Side-chain preferences of a minibinder designed against ArdA

A tryptophan on a β-strand marked the site chosen on the antirestriction protein ArdA from Staphylococcus, which was modelled in complex with a 68-residue minibinder. All structures and effects described here were computed predictions, and none was tested at the bench.

Target sequence, possibly a single domain: MKNLTIKENQPAIYITNLGKYTEGKHVGQWLNVPATQDQFNQALKNIGVDGVQYEEYFLTDWENIGGISQYSNIERVNDMAKIQIAINEKLYNFFGADQEITYFNDDKYKVMEILNDYAKEQADELTTDEIIENIESMRIFAQDQYNTCLLYTS

Starting binder: MSEVPLSREIKKKFLKLLERVKEQNPDVEDEEVIIEIGNYRFTVIFKDGEFEILSVEELSEEELEEEQ

Modelled complex:
């Protein structure tokens, strides 16, 4: 493991052993995403998903990531995590470097929410790399949508 | 270690993220891990199933902007 850095807004999923869950046991683990195949396989091993006695997992919680569901595979999760990281970096550059102004900068959260929804919709038509390349244009769109929303809610 | 005044919420988030690193990376022994929460950067090392905080650093606005 080299130069591991984890940020407060790191996307993460909670992977749960489905077989044990149906037996009434709550066995799972958080996994920072995007994850390498080795990291994903290690998480499965840690929670007892061995491909023999217990073969299935599902997602029962997640943080700082959108566009996934309980049955999303790791490829989908990693794609959406990469998009979320790119959005986070763009929003910090747009609003400045002060990472403590989350609740007092409601505009930032609202623009991020619109941007997340819009990027998620584009995932039906564009690759993850294409979305990331166009994230600034999508941010401008999200800002315009938010500004329009303000005009109609006051 | 330098005593930076940390809120209860930052300490809680730090411990949460630290536990996830250990679970996800069982072979992280003797390697430095960086955890960033708000304006604080924690440099941590794992040894013998425990952790040690090597430093806690308060980042300036210039340092945060350079981490694009």
């Amino acid at each position: 493991m080299k130069n591991l850095t984890i940020k407060e807004n790191q996307p993460a999923i909670y992977i749960t052993n489905l077989g044990k869950y149906t037996e009434g046991k709550h066995v799972g683990q958080w996994l920072n995403v995007p994850a390498t195949q080795d990291q994903f396989n290690q998480a499965l091993k840690n929670i007892g998903v061995d491909g023999v006695q217990y073969e299935e997992y599902f997602l029962t919680d997640w943080e700082n990531i959108g566009g996934i569901s309980q049955y999303s595979n790791i490829e989908r999760v990693n794609d959406m995590a990469k998009i979320q990281i790119a959005i986070n970096e763009k929003l910090y550059n747009f609003f400045g470097a002060d990472q403590e102004i989350t609740y007092f900068n409601d505009d930032k959260y609202k623009v991020m929410e619109i941007l997340n929804d819009y990027a998620k919709e584009q995932a039906d038509e564009l690759t993850t790399d294409e979305i990331i390349e166009n994230i600034e244009s999508m941010r401008i769109f999200a800002q315009d949508q938010y500004n329009t929303c303000l005009l109609y809610t006051s | 270690m330098s005593e930076v005044p940390l809120s209860r919420e930052i300490k809680k988030k730090f411990l949460k993220l630290l536990e996830r690193v250990k679970e996800q990376n069982p072979d992280v022994e003797d390697e430095e891990v960086i955890i960033e929460i708000g304006n604080y950067r924690f440099t941590v090392i794992f040894k013998d199933g425990e952790f040690e905080i090597l430093s806690v650093e308060e980042l300036s606005e210039e340092e945060l902007e350079e981490e694009q």

Initially, the binder's first strand paired with the backbone of target Leu4, Ile6 and Glu8. Its first helix lay across target Trp30, Leu31 and Asn32 and formed salt bridges to Glu8 and Glu63. Each trial mutated the current lead, meaning the best binder so far, and mutations were carried forward only where stated.

1. Mutating glutamine 24 to histidine and valine 33 to threonine was predicted to diminish binding greatly. Binder Gln24 had rested against target Leu31 and Asn32 and hydrogen-bonded to the Asn32 backbone, while binder Val33 only grazed target Leu4. The variant could not be placed reliably, leaving its contacts unknown.

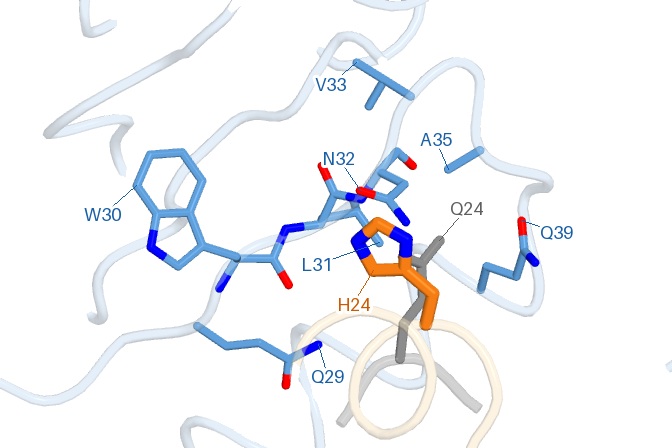
Glutamine 24 (gray) to histidine (orange), overlaid on the earlier pose, with target residues including Leu31 and Asn32 in blue. Only one of the repeated predictions is pictured each time, with dashes for its possible hydrogen bonds; the text follows the consensus of the predictions, so the two can differ.

2. Changing isoleucine 34 to valine and glutamate 61 to methionine was predicted to be harmless, without improving the lead. Valine, also β-branched, preserved the backbone bonds to target Leu4 and Ile6 and the contact with Thr5. Neither residue at position 61 engaged the target consistently.

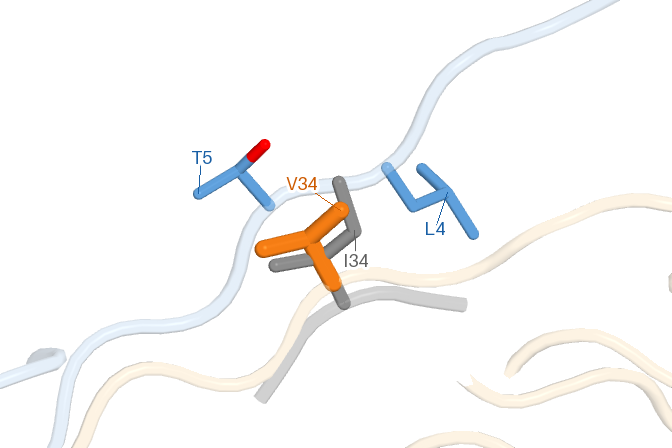
Isoleucine 34 to valine, beside target Leu4 and Thr5.

3. With lysine 13 to alanine and isoleucine 34 to valine, computed binding went down. The helix lost its salt bridge to target Glu8, while strand pairing persisted. Because Val34 had been tolerated in trial 2, the missing charge was the likelier cause.

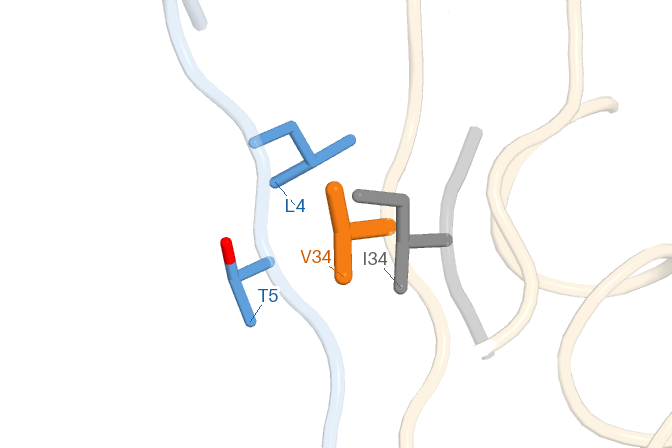
Target Leu4 and Thr5 next to the isoleucine 34 to valine mutation.

4. Glutamate 23 to proline with valine 33 to alanine was computed to be unfavorable. Position 23 lost target Gln29 and Asn46, and binder Gln24 released target Leu31 and Asn32, although contacts with target Ala12 and Ile6 appeared elsewhere. Binder Ala33 still brushed target Leu4. Proline, lacking an amide hydrogen, may have distorted the helix.

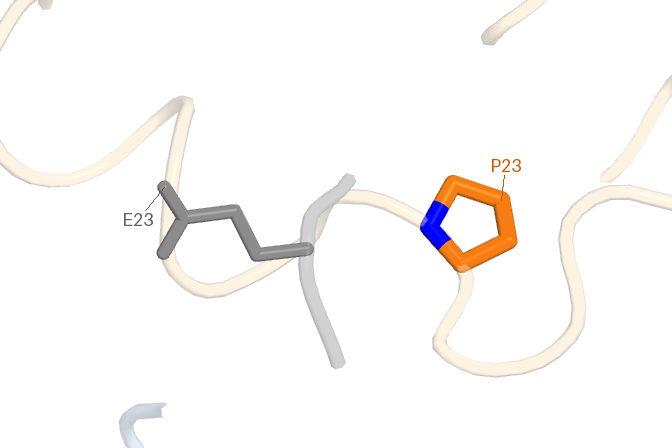
Glutamate 23 to proline, with the old binder superimposed on the new pose.

5. Together, lysine 13 to tyrosine, glutamine 24 to arginine and glutamate 36 to lysine were predicted to be very harmful. No dependable complex emerged. The mutations removed the side chains that had bonded to target Glu8 and Asn32 and reversed a charge on the pairing strand, so several causes were plausible.

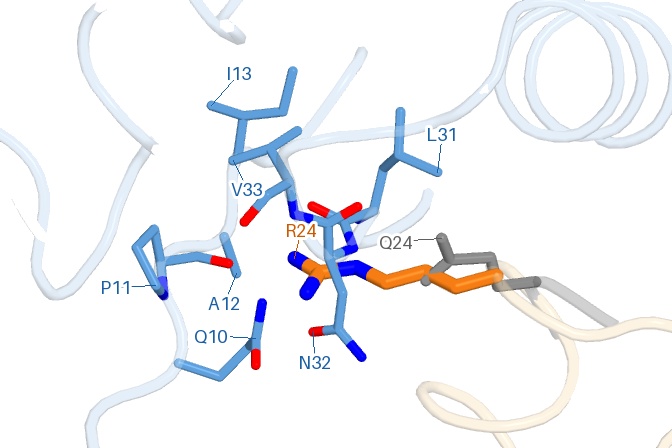
Glutamine 24 to arginine, overlaid on the earlier pose near target Ala12, Leu31 and Asn32.

6. Glutamine 24 to asparagine, valine 33 to isoleucine and glutamine 68 to tyrosine were predicted to boost binding, and all entered the current lead. Binder Asn24 hydrogen-bonded to the backbone of target Trp30 as well as Asn32 and stayed against Leu31, suggesting that the shorter amide fitted better. Binder Ile33 still only grazed target Leu4, Tyr68 found no lasting partner, and Glu23 lost target Gln29. No mutation's share was isolated.

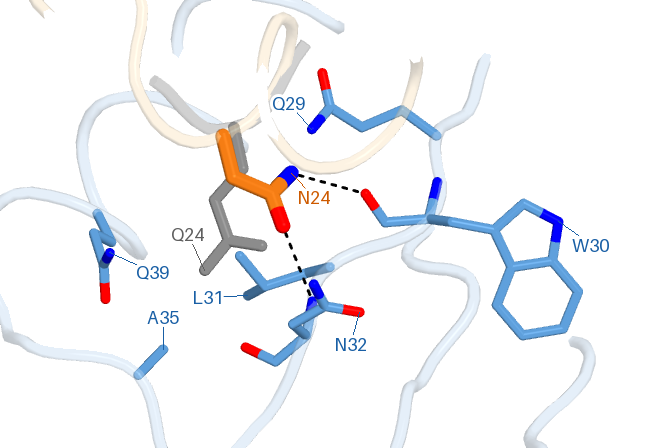
Glutamine 24 to asparagine, facing target Trp30, Leu31 and Asn32.

7. Lysine 13 to asparagine, asparagine 24 to aspartate and glutamate 31 to methionine sent computed binding sharply down, and the binder's placement became uncertain. Asn13 could not replace the salt bridge to target Glu8, and a charged Asp24 side chain could not donate hydrogen bonds to the target backbone. Either loss may have mattered, whereas binder Glu31 had been peripheral.

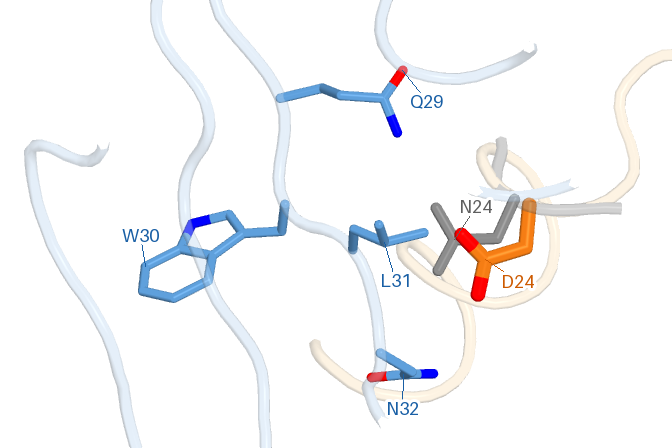
Asparagine 24 to aspartate, alongside target Gln29 through Asn32.

8. Arginine 20 to histidine with isoleucine 34 to serine was computed to be strongly unfavorable, yielding no reliable complex. Binder Arg20 had lain against target Trp30 while pairing with Glu63. Histidine is shorter and mostly neutral, and serine favors strands less than isoleucine, so both helix contacts and strand pairing may have suffered.

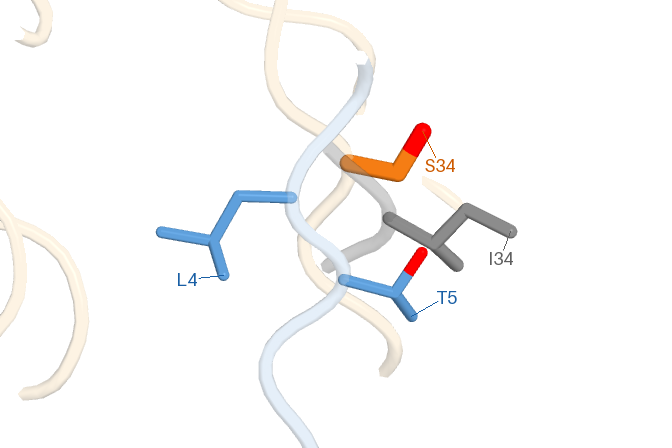
Isoleucine 34 to serine, near target Leu4 and Thr5.

9. Isoleucine 34 to histidine and glutamate 67 to serine were predicted to be helpful and joined the current lead. Binder His34 kept the strand contacts, while Ser67 formed hydrogen bonds to target Lys7 that glutamate had not made. Binder Glu36 also gained target Thr5 and a salt bridge to Lys7, and binder Tyr68 reached target Glu89. Better anchoring of the binder's C-terminal end may have contributed.

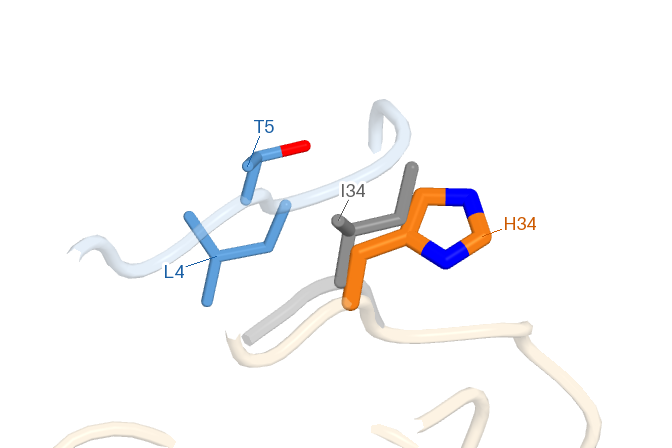
Isoleucine 34 to histidine, beside target Leu4 and Thr5.

10. With asparagine 25 to tyrosine alone, computed binding went up, and the variant became the current lead. This loop position exchanged a hydrogen bond to target Gln39 for packing against Leu4, Ile6 and Gln39. Covering the two aliphatic side chains with a ring apparently outweighed losing both that bond and the contact between binder Pro26 and target Gln42.

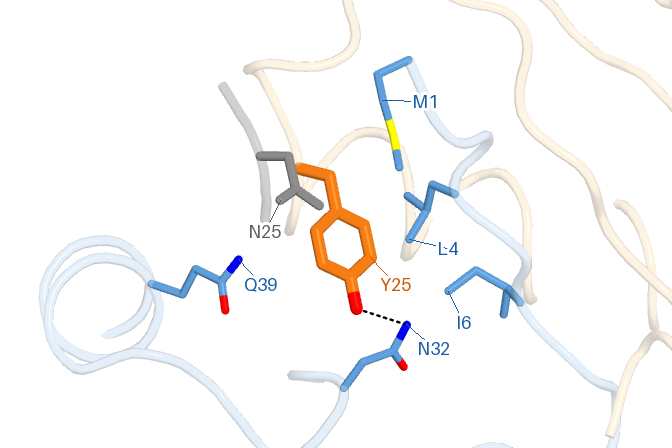
Asparagine 25 to tyrosine, among target Leu4, Ile6 and Gln39.

11. Arginine 20 to lysine, glutamate 36 to aspartate and tyrosine 68 to glutamate were predicted to diminish binding severely. No trustworthy arrangement remained, although positions 20 and 36 kept their charges. Lysine may have matched target Trp30 less well than arginine's flat guanidinium, but aspartate also suits strands poorly, and the ring contacting target Lys7, Glu89 and Tyr92 was gone.

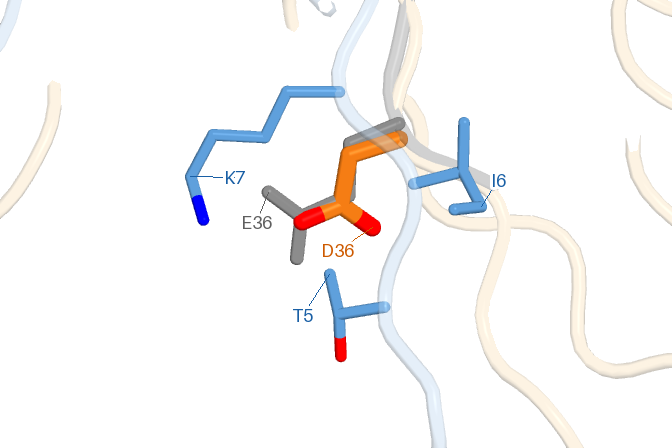
Glutamate 36 to aspartate, overlaid on the earlier pose by target Thr5, Ile6 and Lys7.

12. Mutating asparagine 24 to leucine and isoleucine 37 to aspartate was predicted to be highly harmful, leaving the complex poorly defined. Leucine could not reproduce the side-chain hydrogen bonds to target Trp30 and Asn32. Binder Ile37 had leaned on target Glu8, which might have repelled an aspartate.

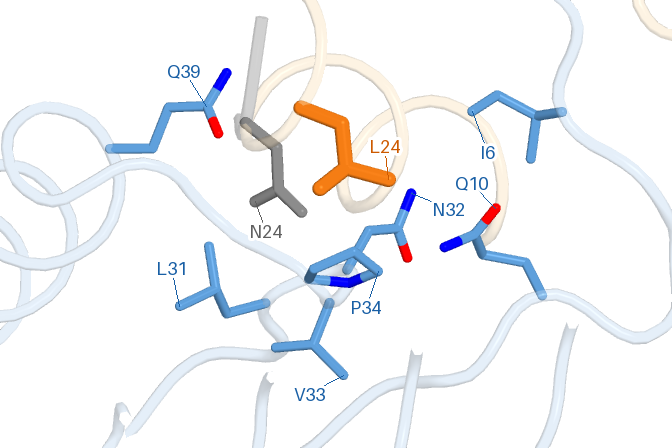
Asparagine 24 to leucine, overlaid on the earlier pose near target Leu31, Asn32 and Gln39.

13. Arginine 20 to tyrosine, by itself, was computed to be strongly unfavorable. The binder no longer docked convincingly. An aromatic ring might have seemed a good partner for target Trp30, but arginine had also supplied a salt bridge to target Glu63, and the position appeared to need that combination of reach, packing and charge.

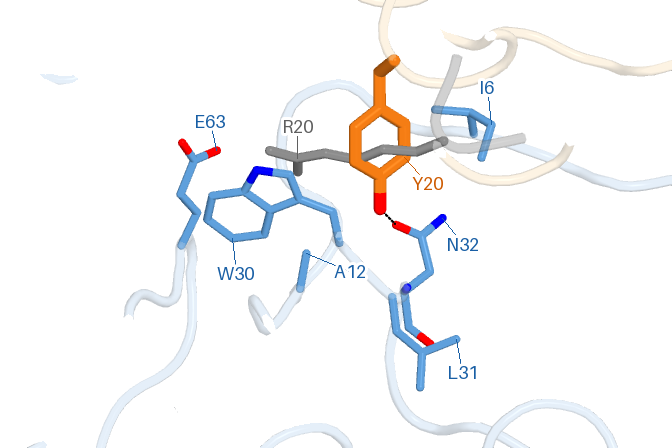
Arginine 20 to tyrosine, with target residues including Trp30 and Glu63.

14. Glutamate 32 to aspartate, glutamate 36 to tyrosine and glutamate 65 to alanine left computed binding about level and were not retained. Binder Asp32 remained marginal, Tyr36 kept the backbone bonds to target Ile6 and Glu8 while touching Lys7, and binder Ala65 still held target Tyr92. Small packing gains and losses occurred elsewhere. Bonding through the backbone probably explained the tolerance.

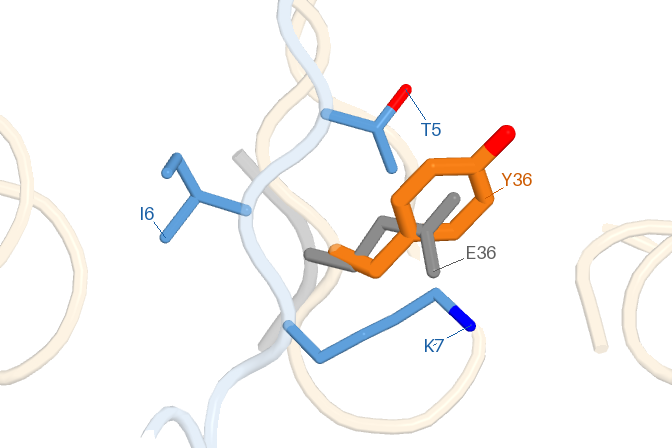
Glutamate 36 to tyrosine, along target Thr5, Ile6 and Lys7.

15. Glutamate 32 to aspartate, glutamate 50 to glycine and tyrosine 68 to glutamine were predicted to be harmless, and the current lead stood. Binder Asp32 gained a backbone hydrogen bond to target Asn3, and position 50 stayed off the interface. The Tyr68 packing and a bond from binder Ser67 to target Lys7 disappeared, suggesting that they were dispensable or compensated.

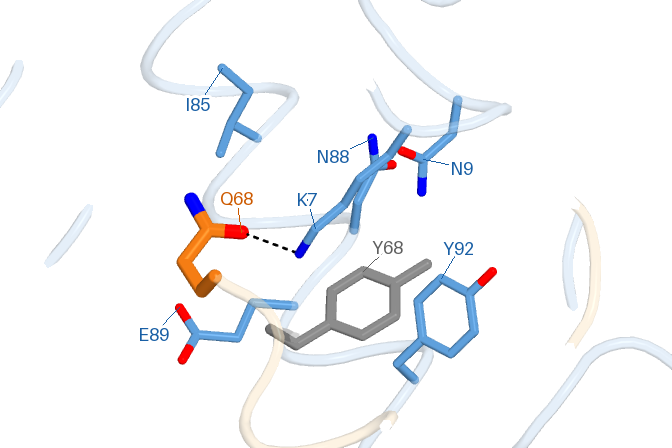
Tyrosine 68 to glutamine, near target Lys7, Glu89 and Tyr92.

16. After arginine 20 to histidine, asparagine 24 to histidine and glutamate 36 to isoleucine, computed binding went far down. No credible placement was found. The side chains that had engaged target Trp30, Asn32 and Glu63 were replaced together, obscuring any effect of the strand mutation.

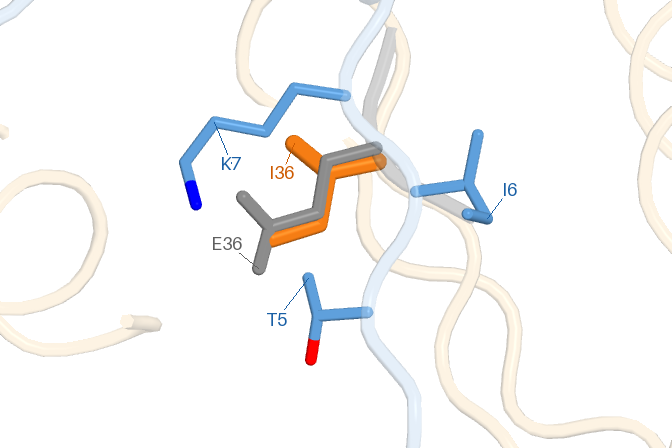
Glutamate 36 to isoleucine, overlaid on the earlier pose beside target Thr5, Ile6 and Lys7.

17. Glutamate 36 to proline, glutamate 61 to alanine and tyrosine 68 to leucine were predicted to be very harmful. Binder Pro36 still touched target Thr5 but lost the backbone bonds to Ile6 and Glu8, consistent with proline interrupting strand pairing. Binder Leu68 contacted target Lys7 and Tyr92. However, binder positions 21, 61, 64 and 67 also lost contacts, so the damage could not be assigned solely to proline.

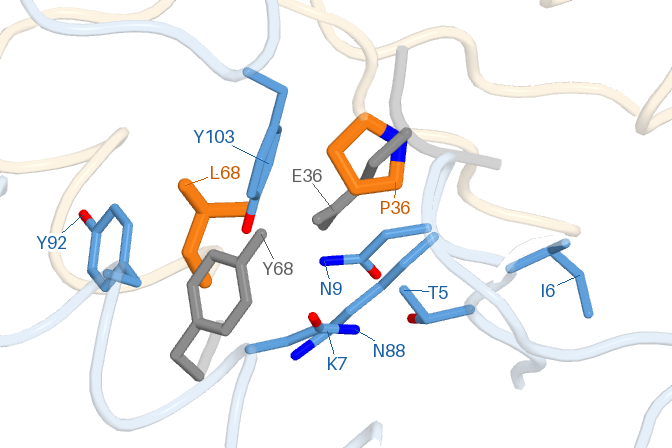
Glutamate 36 to proline and tyrosine 68 to leucine, with target Thr5, Ile6, Lys7 and Tyr92.

18. Tyrosine 25 to isoleucine with glutamate 32 to threonine was predicted to diminish binding greatly. Binder Ile25 failed to maintain contact with target Leu4, Ile6 and Gln39, while binder Thr32 remained peripheral. Binder Asn24 lost its bond to target Asn32 and binder His34 left target Asn3, despite new contacts from binder Glu23. Hydrophobicity without the ring's reach may have been insufficient.

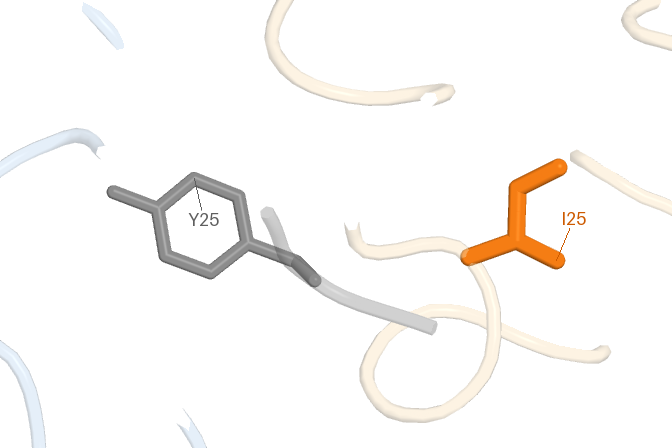
Tyrosine 25 to isoleucine, with the old binder superimposed on the new pose.

The best design was that of trial 10, which also carried the mutations of trials 6 and 9. Its interface was modelled with confidence, and its predicted binding was far better than that of the start.

Final binder: MSEVPLSREIKKKFLKLLERVKENYPDVEDEEIHIEIGNYRFTVIFKDGEFEILSVEELSEEELEESY

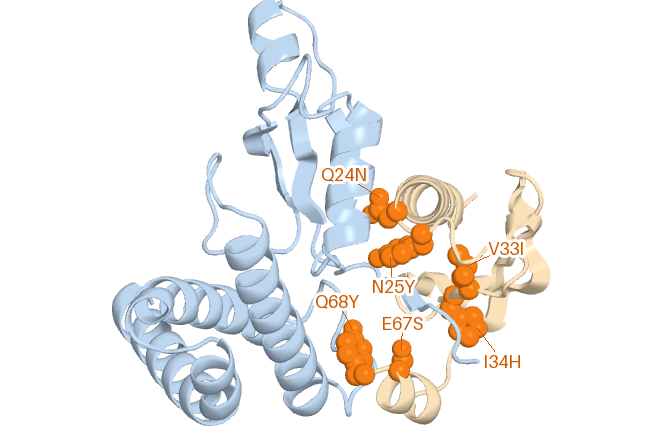
The final complex, with the target pale blue, the binder pale orange and side chains differing from the start as orange spheres.

Overall, the predictions favored a first helix presenting Arg20 to target Trp30 and Glu63, lysines at 13 and 16 to target Glu8 and Glu63, and the short, neutral amide of Asn24 to the backbone of target Trp30 and Asn32. In the following loop, they favored the large ring of Tyr25 over target Leu4, Ile6 and Gln39. Single mutations supported the choices at 20 and 25, whereas the rest relied on combined mutations or contacts alone.

Binder positions 34 and 36 chiefly needed to preserve backbone pairing, with isoleucine, valine or histidine accepted at 34 and glutamate or tyrosine at 36. The binder's C-terminal end, near target Lys7 and Tyr92, tolerated some variation. The predictions argued against replacing Arg20, removing the charge at 13, placing charged, bulky or nonpolar residues at 24, bringing an acid beside target Glu8, or introducing proline into the first helix or the pairing strand.